Mutational analysis of a nanobody against a DUF4258 domain-containing protein

The target was a DUF4258 domain-containing protein from Candidatus Falkowbacteria.

Target sequence: MLHFSNYAGQKFDLLNKYKVFITKEQVEEAVRLSETTRQKEGYVFYKKADLTVVVKKINEISTIVTFFPS

Starting nanobody, numbered sequentially rather than by an antibody scheme: QLQLVESGGGLVQPGGSLRLSCAASGFTLSSYYMAWVRQPHGKGLEYIATIARYTSIKYYSDSVKGRFTISRDNAKNTLYLQMNSLKPEDTAMYYCARLNMTPDSVSAYKGQGTQVTVSS

Modelled complex:
Amino acid sequence: MLHFSNYAGQKFDLLNKYKVFITKEQVEEAVRLSETTRQKEGYVFYKKADLTVVVKKINEISTIVTFFPS
Amino acid sequence: QLQLVESGGGLVQPGGSLRLSCAASGFTLSSYYMAWVRQPHGKGLEYIATIARYTSIKYYSDSVKGRFTISRDNAKNTLYLQMNSLKPEDTAMYYCARLNMTPDSVSAYKGQGTQVTVSS
């Protein structure tokens, strides 16, 4: 089960201020169809193309905590 | 040392065109989201055009869409803004900006700017 944290949900509006229009669909796709993954300090970093999505997993709950171009 | 140097500004009549250049040094321009930002005298910053890293994906504010074109030349490490159909309301200081997008923040580094004045 995949959720957005409050910060990750707000990051779309933050990026829009800079005219960077990354969509929710692109972020979810990077997790679902990642080309590479990396784990660090309890986080999973999913990368697809030039987007990295950071997920915290606790039991069955996956929370997108942030995302950024990479 | 990181540096952005804008040029190509000047005085132009309404309906005219200008091409702004931004020479980048100290980093590889194609590795960052890059933007043009303008500030009319006594007013706030307006982000008007952004180009994504690695690709030709470009975004524009409604105020310039269809009239301005952002581009880059990776070999010259230079960003451009082609400005057509200029209007008096386009009068502003124009800055080149490198966007820094980290896991927990978004910020921009701007150059010193180049003045564009659109007047009869």
């Amino acid at each position: 089960m995949l959720h957005f944290s409050n910060y990750a949900g707000q990051k779309f509006d933050l990026l829009n201020k800079y005219k960077v229009f990354i969509t929710k669909e692109q972020v979810e796709e990077a997790v679902r169809l990642s080309e590479t993954t990396r784990q660090k300090e309890g986080y999973v970093f999913y990368k697809k193309a030039d987007l990295t999505v950071v997920v915290k997993k606790i039991n069955e709950i996956s929370t997108i905590v942030t995302f950024f171009p990479s | 040392q990181l540096q952005l140097v804008e040029s190509g500004g000047g005085l132009v009549q309404p309906g005219g065109s200008l091409r702004l250049s931004c020479a980048a040094s100290g980093f590889t321009l194609s590795s960052y989201y890059m933007a043009w930002v303008r500030q009319p005298h006594g007013k706030g910053l307006e982000y008007i055009a952004t180009i994504a890293r690695y690709t030709s994906i470009k975004y524009y504010s409604d105020s310039v869409k269809g009239r301005f074109t952002i581009s880059r030349d990776n070999a010259k490490n230079t960003l451009y803004l082609q400005m057509n159909s200029l209007k008096p309301e386009d009068t502003a200081m124009y800055y080149c900006a490198r966007l820094n997008m980290t896991p927990d923040s978004v910020s921009a580094y701007k150059g010193q700017g180049t003045q564009v004045t659109v007047s009869s």

Every structure and binding effect described here was predicted by computation, and none was measured.

1. With the starting nanobody as the template, Y59F was predicted to be a roughly affinity-neutral change. Tyrosine and phenylalanine both rested against target K19 and F21, suggesting that the ring made the contact and the hydroxyl added little. The template kept Y59.

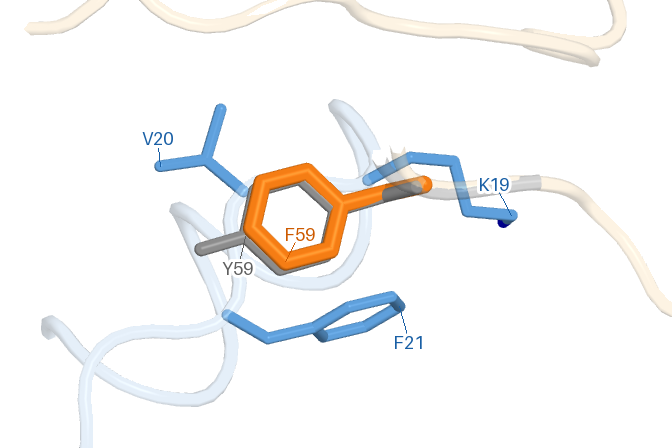
Y59F is shown near target K19, V20 and F21, with the old side chain gray, the new one orange and target residues blue. Here and below, any dashes link polar atoms that lie close in one sampled model; some don't hold up in repeat predictions, and the text doesn't count them.

2. The mutant bearing L99E and S107T was predicted to engage the target far less tightly than the template. Binder L99 had lain against target Y18, which S107 only grazed, and the mutant could not be placed reliably. A carboxylate is a poor substitute for leucine beside an aromatic ring, although S107T may have shared the blame.

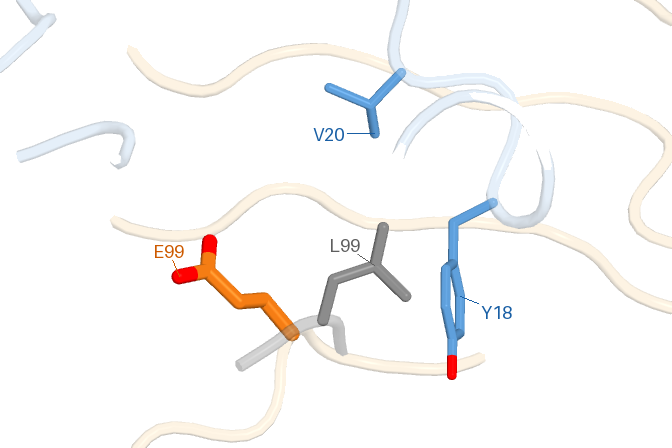
L99E is overlaid on the template's pose beside target Y18 and V20.

3. When N100D and P103F were combined, predicted binding worsened. Binder position 100 made no steady contact in either form. F103 retained proline's packing against target F68 and backbone hydrogen bond to T66, and reached V54, but lost the bond to K11. Binder S105 gained a backbone hydrogen bond to target Y7. These mixed changes did not clearly explain the decline.

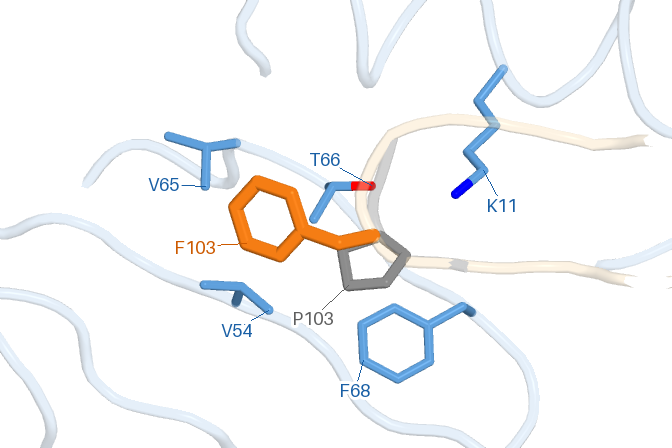
P103F is shown among target K11, V54, T66 and F68.

4. With Y54G and N100D, the modelled interaction was essentially undisturbed. Neither binder position touched the target consistently before or after, which probably explained the tolerance. Binder M101 lost contact with target V20 at no evident cost, and the template stayed as it was.

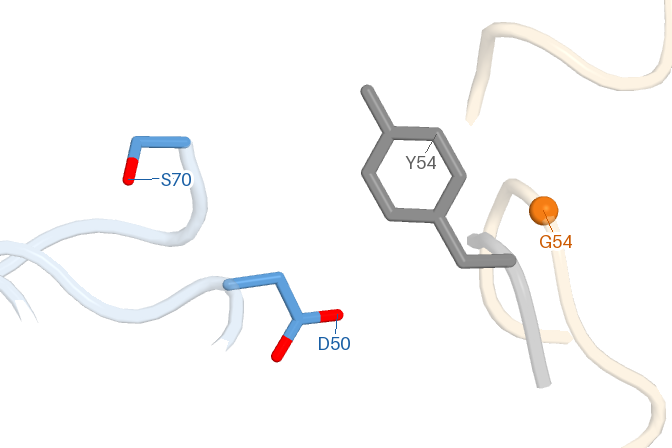
Y54G is shown with target D50 and S70.

5. Y33V with Y54A was predicted to impair binding severely. Binder Y33 had packed against target V20 and P69, and no credible complex emerged for the mutant. Since position 54 had tolerated glycine, loss of the ring at 33 was the likelier cause, though the pair did not isolate it.

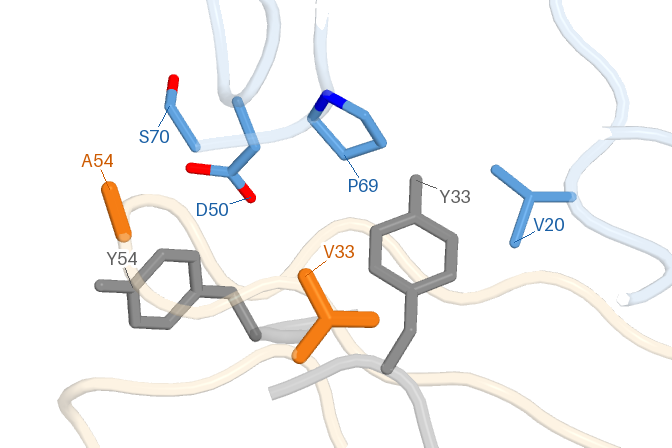
Y33V and Y54A are shown with target V20, D50, P69 and S70.

6. Relative to the template, Y33H sharply lowered predicted affinity. This mutation alone left the nanobody without a dependable pose. Histidine, smaller and more polar than tyrosine, was presumably a poor partner for the nonpolar target residues V20 and P69.

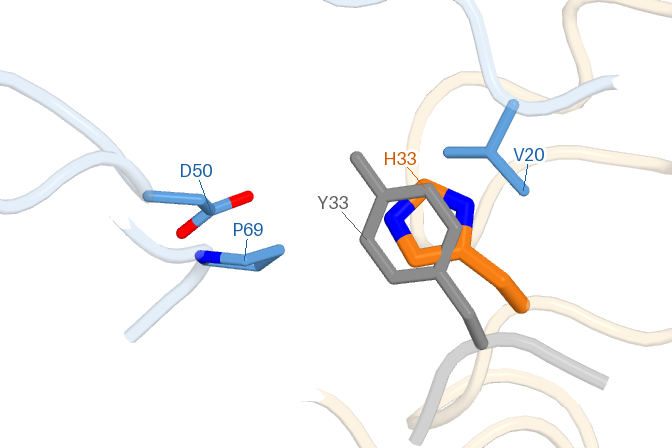
Y33H is shown beside target V20, D50 and P69.

7. The pairing of T55S and T102G was computed to be an affinity-enhancing change. Binder position 55 still made no steady contact, and G102 kept the backbone hydrogen bond to target K11, so the contacts did not explain the gain. Glycine may have let the loop bend more comfortably, but neither mutation was tested alone. Both were carried forward in the new template.

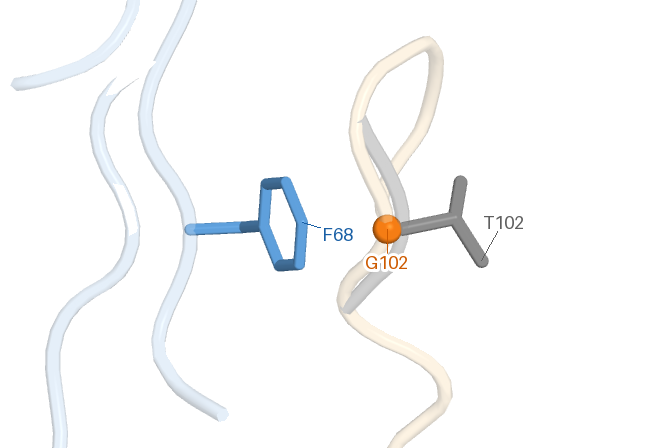
T102G is shown near target F68.

8. The mutant bearing Y33R and V106L was expected to hold the target far less tightly than the new template. There, binder Y33 touched target P69, while V106 nestled against the target's helical L14, L15 and Y18 and made a backbone hydrogen bond to Y18. The mutant had no convincing placement. A charge at 33, a longer side chain at 106, or both could have spoiled the nonpolar fit.

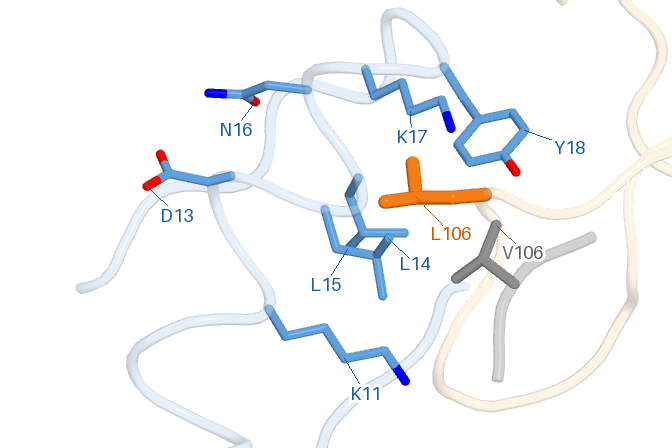
V106L is overlaid on the template's pose near target L14, L15 and Y18.

9. When T50D and G102S were introduced, predicted binding worsened greatly. Binder T50 had hydrogen-bonded to the backbone of target Y18, and the G102 backbone to target K11. With no reliable pose, neither bond could be assessed. Aspartate normally cannot donate a hydrogen bond as threonine can, and serine may have constrained the loop.

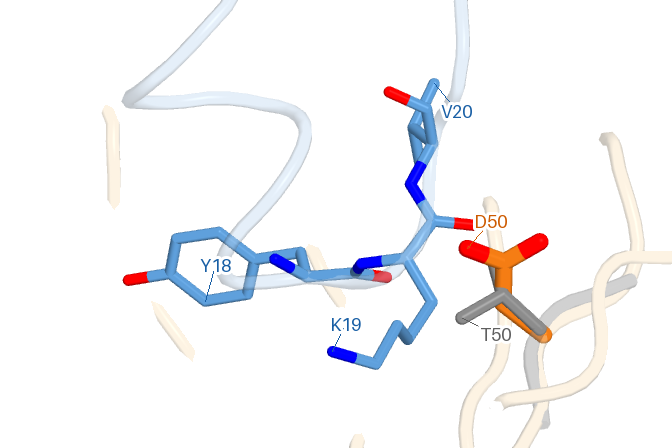
T50D is overlaid on the template's pose beside target Y18, K19 and V20.

10. Due to V106F, the modelled interaction was badly undermined. Phenylalanine still touched target L14, L15 and Y18, but the backbone hydrogen bond to Y18 disappeared. Binder M101 also lost target L15, and binder D104 lost its backbone hydrogen bond to target Y7. The bulky ring seemed to have wedged the surrounding loop away from the helix.

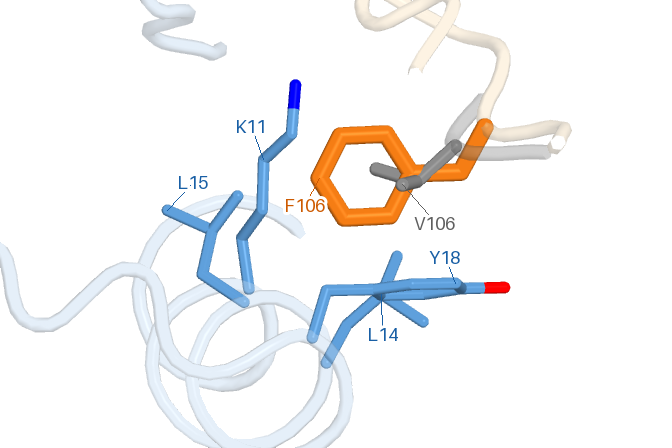
V106F is shown with target K11, L14, L15 and Y18.

11. Y59D with G102Y greatly impaired predicted binding. In the template, binder Y59 lay across target K19, V20 and F21, whereas the mutant found no well-defined position. Aspartate might attract a lysine, but it lacks the ring's broad packing surface. Tyrosine at 102 could also have crowded the loop.

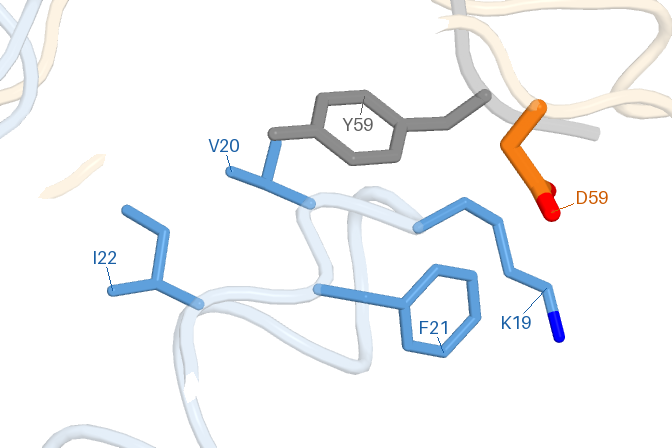
Y59D is shown near target K19, V20 and F21.

12. With the template as the baseline, T50M and S107L steeply lowered computed affinity. No trustworthy complex was obtained. Methionine lacked the hydroxyl that binder T50 had offered to the backbone of target Y18, and leucine added bulk where S107 had only brushed that residue. Either might have disturbed the fit around it.

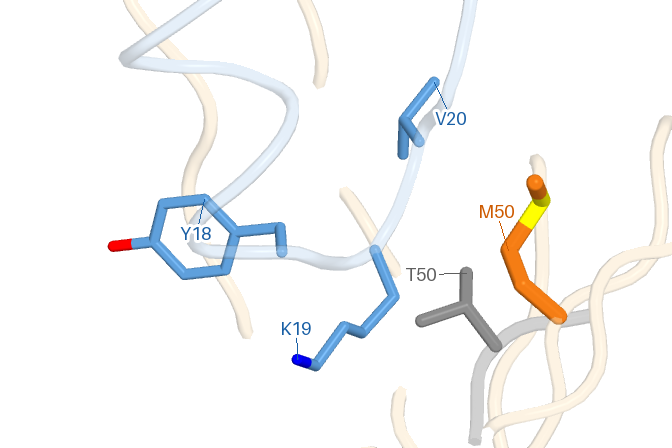
T50M is overlaid on the template's pose near target Y18, K19 and V20.

13. R53N with V106I was predicted to be an affinity-reducing change. Binder R53 had packed against target S70 and hydrogen-bonded to its backbone, whereas the shorter asparagine scarcely reached target D50 and S70. I106 kept the helix packing but lost the backbone hydrogen bond to target Y18. A new hydrogen bond from binder Y33 to target D50 apparently did not compensate, and either mutation could have been responsible.

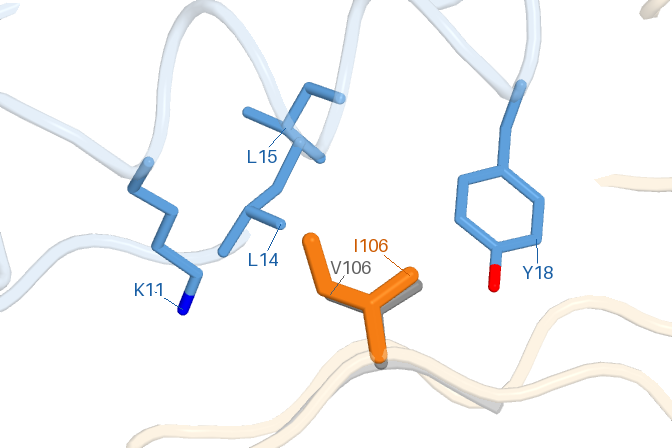
V106I is shown beside target L14, L15 and Y18.

14. The mutant bearing M101I was predicted to engage the target more tightly than the template. Both side chains contacted target L15, V20 and P69, so no new partner accounted for the gain. Branched and less flexible than methionine, isoleucine may have filled the same hydrophobic patch with less loss of freedom. This mutant became the template.

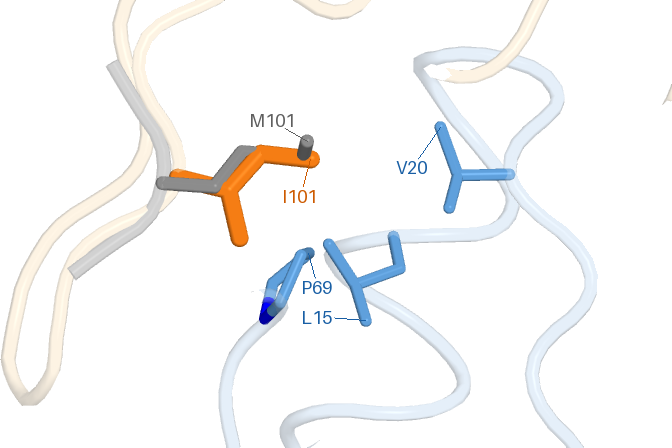
M101I is shown among target L15, V20 and P69.

15. When I101V was made, predicted binding worsened. Valine retained target L15 and P69 but no longer reached V20. Methionine had lost that contact harmlessly in mutant 4, so the likelier problem was that valine filled too little of the patch overall. The template kept I101.

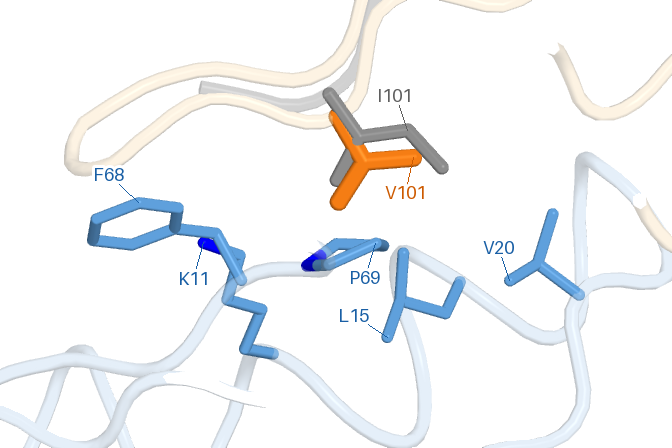
I101V is shown with target L15, V20 and P69.

16. With P103Y, the modelled interaction was largely undisturbed. Tyrosine kept the packing against target F68 and the backbone hydrogen bond to T66, added contacts with F45 and V54, and gave up the bond to K11. The wider packing may have offset that loss. The mutation was not adopted.

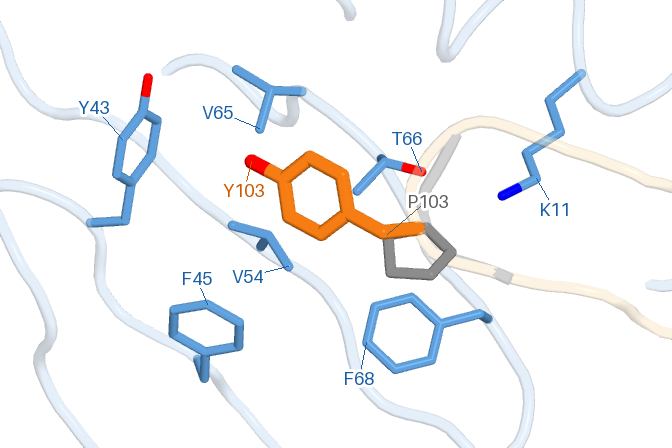
P103Y is shown among target K11, F45, V54, T66 and F68.

The best design carried T55S, T102G and M101I. It was predicted to bind far better than the starting nanobody, and its interface was modelled with moderate confidence.

Final sequence: QLQLVESGGGLVQPGGSLRLSCAASGFTLSSYYMAWVRQPHGKGLEYIATIARYSSIKYYSDSVKGRFTISRDNAKNTLYLQMNSLKPEDTAMYYCARLNIGPDSVSAYKGQGTQVTVSS

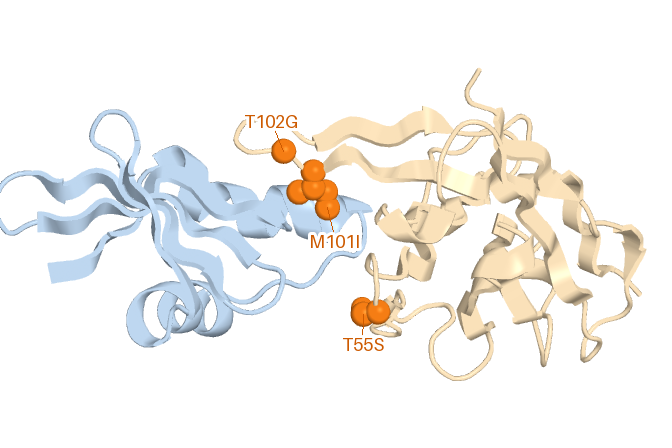
The final complex is shown with the target pale blue, the binder pale orange and the side chains at T55S, M101I and T102G as orange spheres.

The predictions favored a binder that covered the target's helical L14, L15 and Y18, along with V20 and P69, using closely sized nonpolar side chains. Binder position 101 did best with isoleucine, position 106 with valine and position 33 with tyrosine, while 59 accepted tyrosine or phenylalanine. Binder L99 and the untested Y47 completed the packing around target Y18.

The favored hydrogen bonds involved the backbone. Binder T50 and R53 reached the main chain of target Y18 and S70, and the backbone of binder G102 and P103 engaged target K11, with P103 also bonding to T66. Glycine at 102 was favored alongside S55, and position 103 tolerated tyrosine.

The predictions argued against replacing Y33, shrinking I101 or placing a large ring at 106. On the less direct evidence of double mutants, they also discouraged acidic residues at binder positions 50, 59 and 99, added bulk at 50, 102, 106 and 107, and a shorter side chain at 53.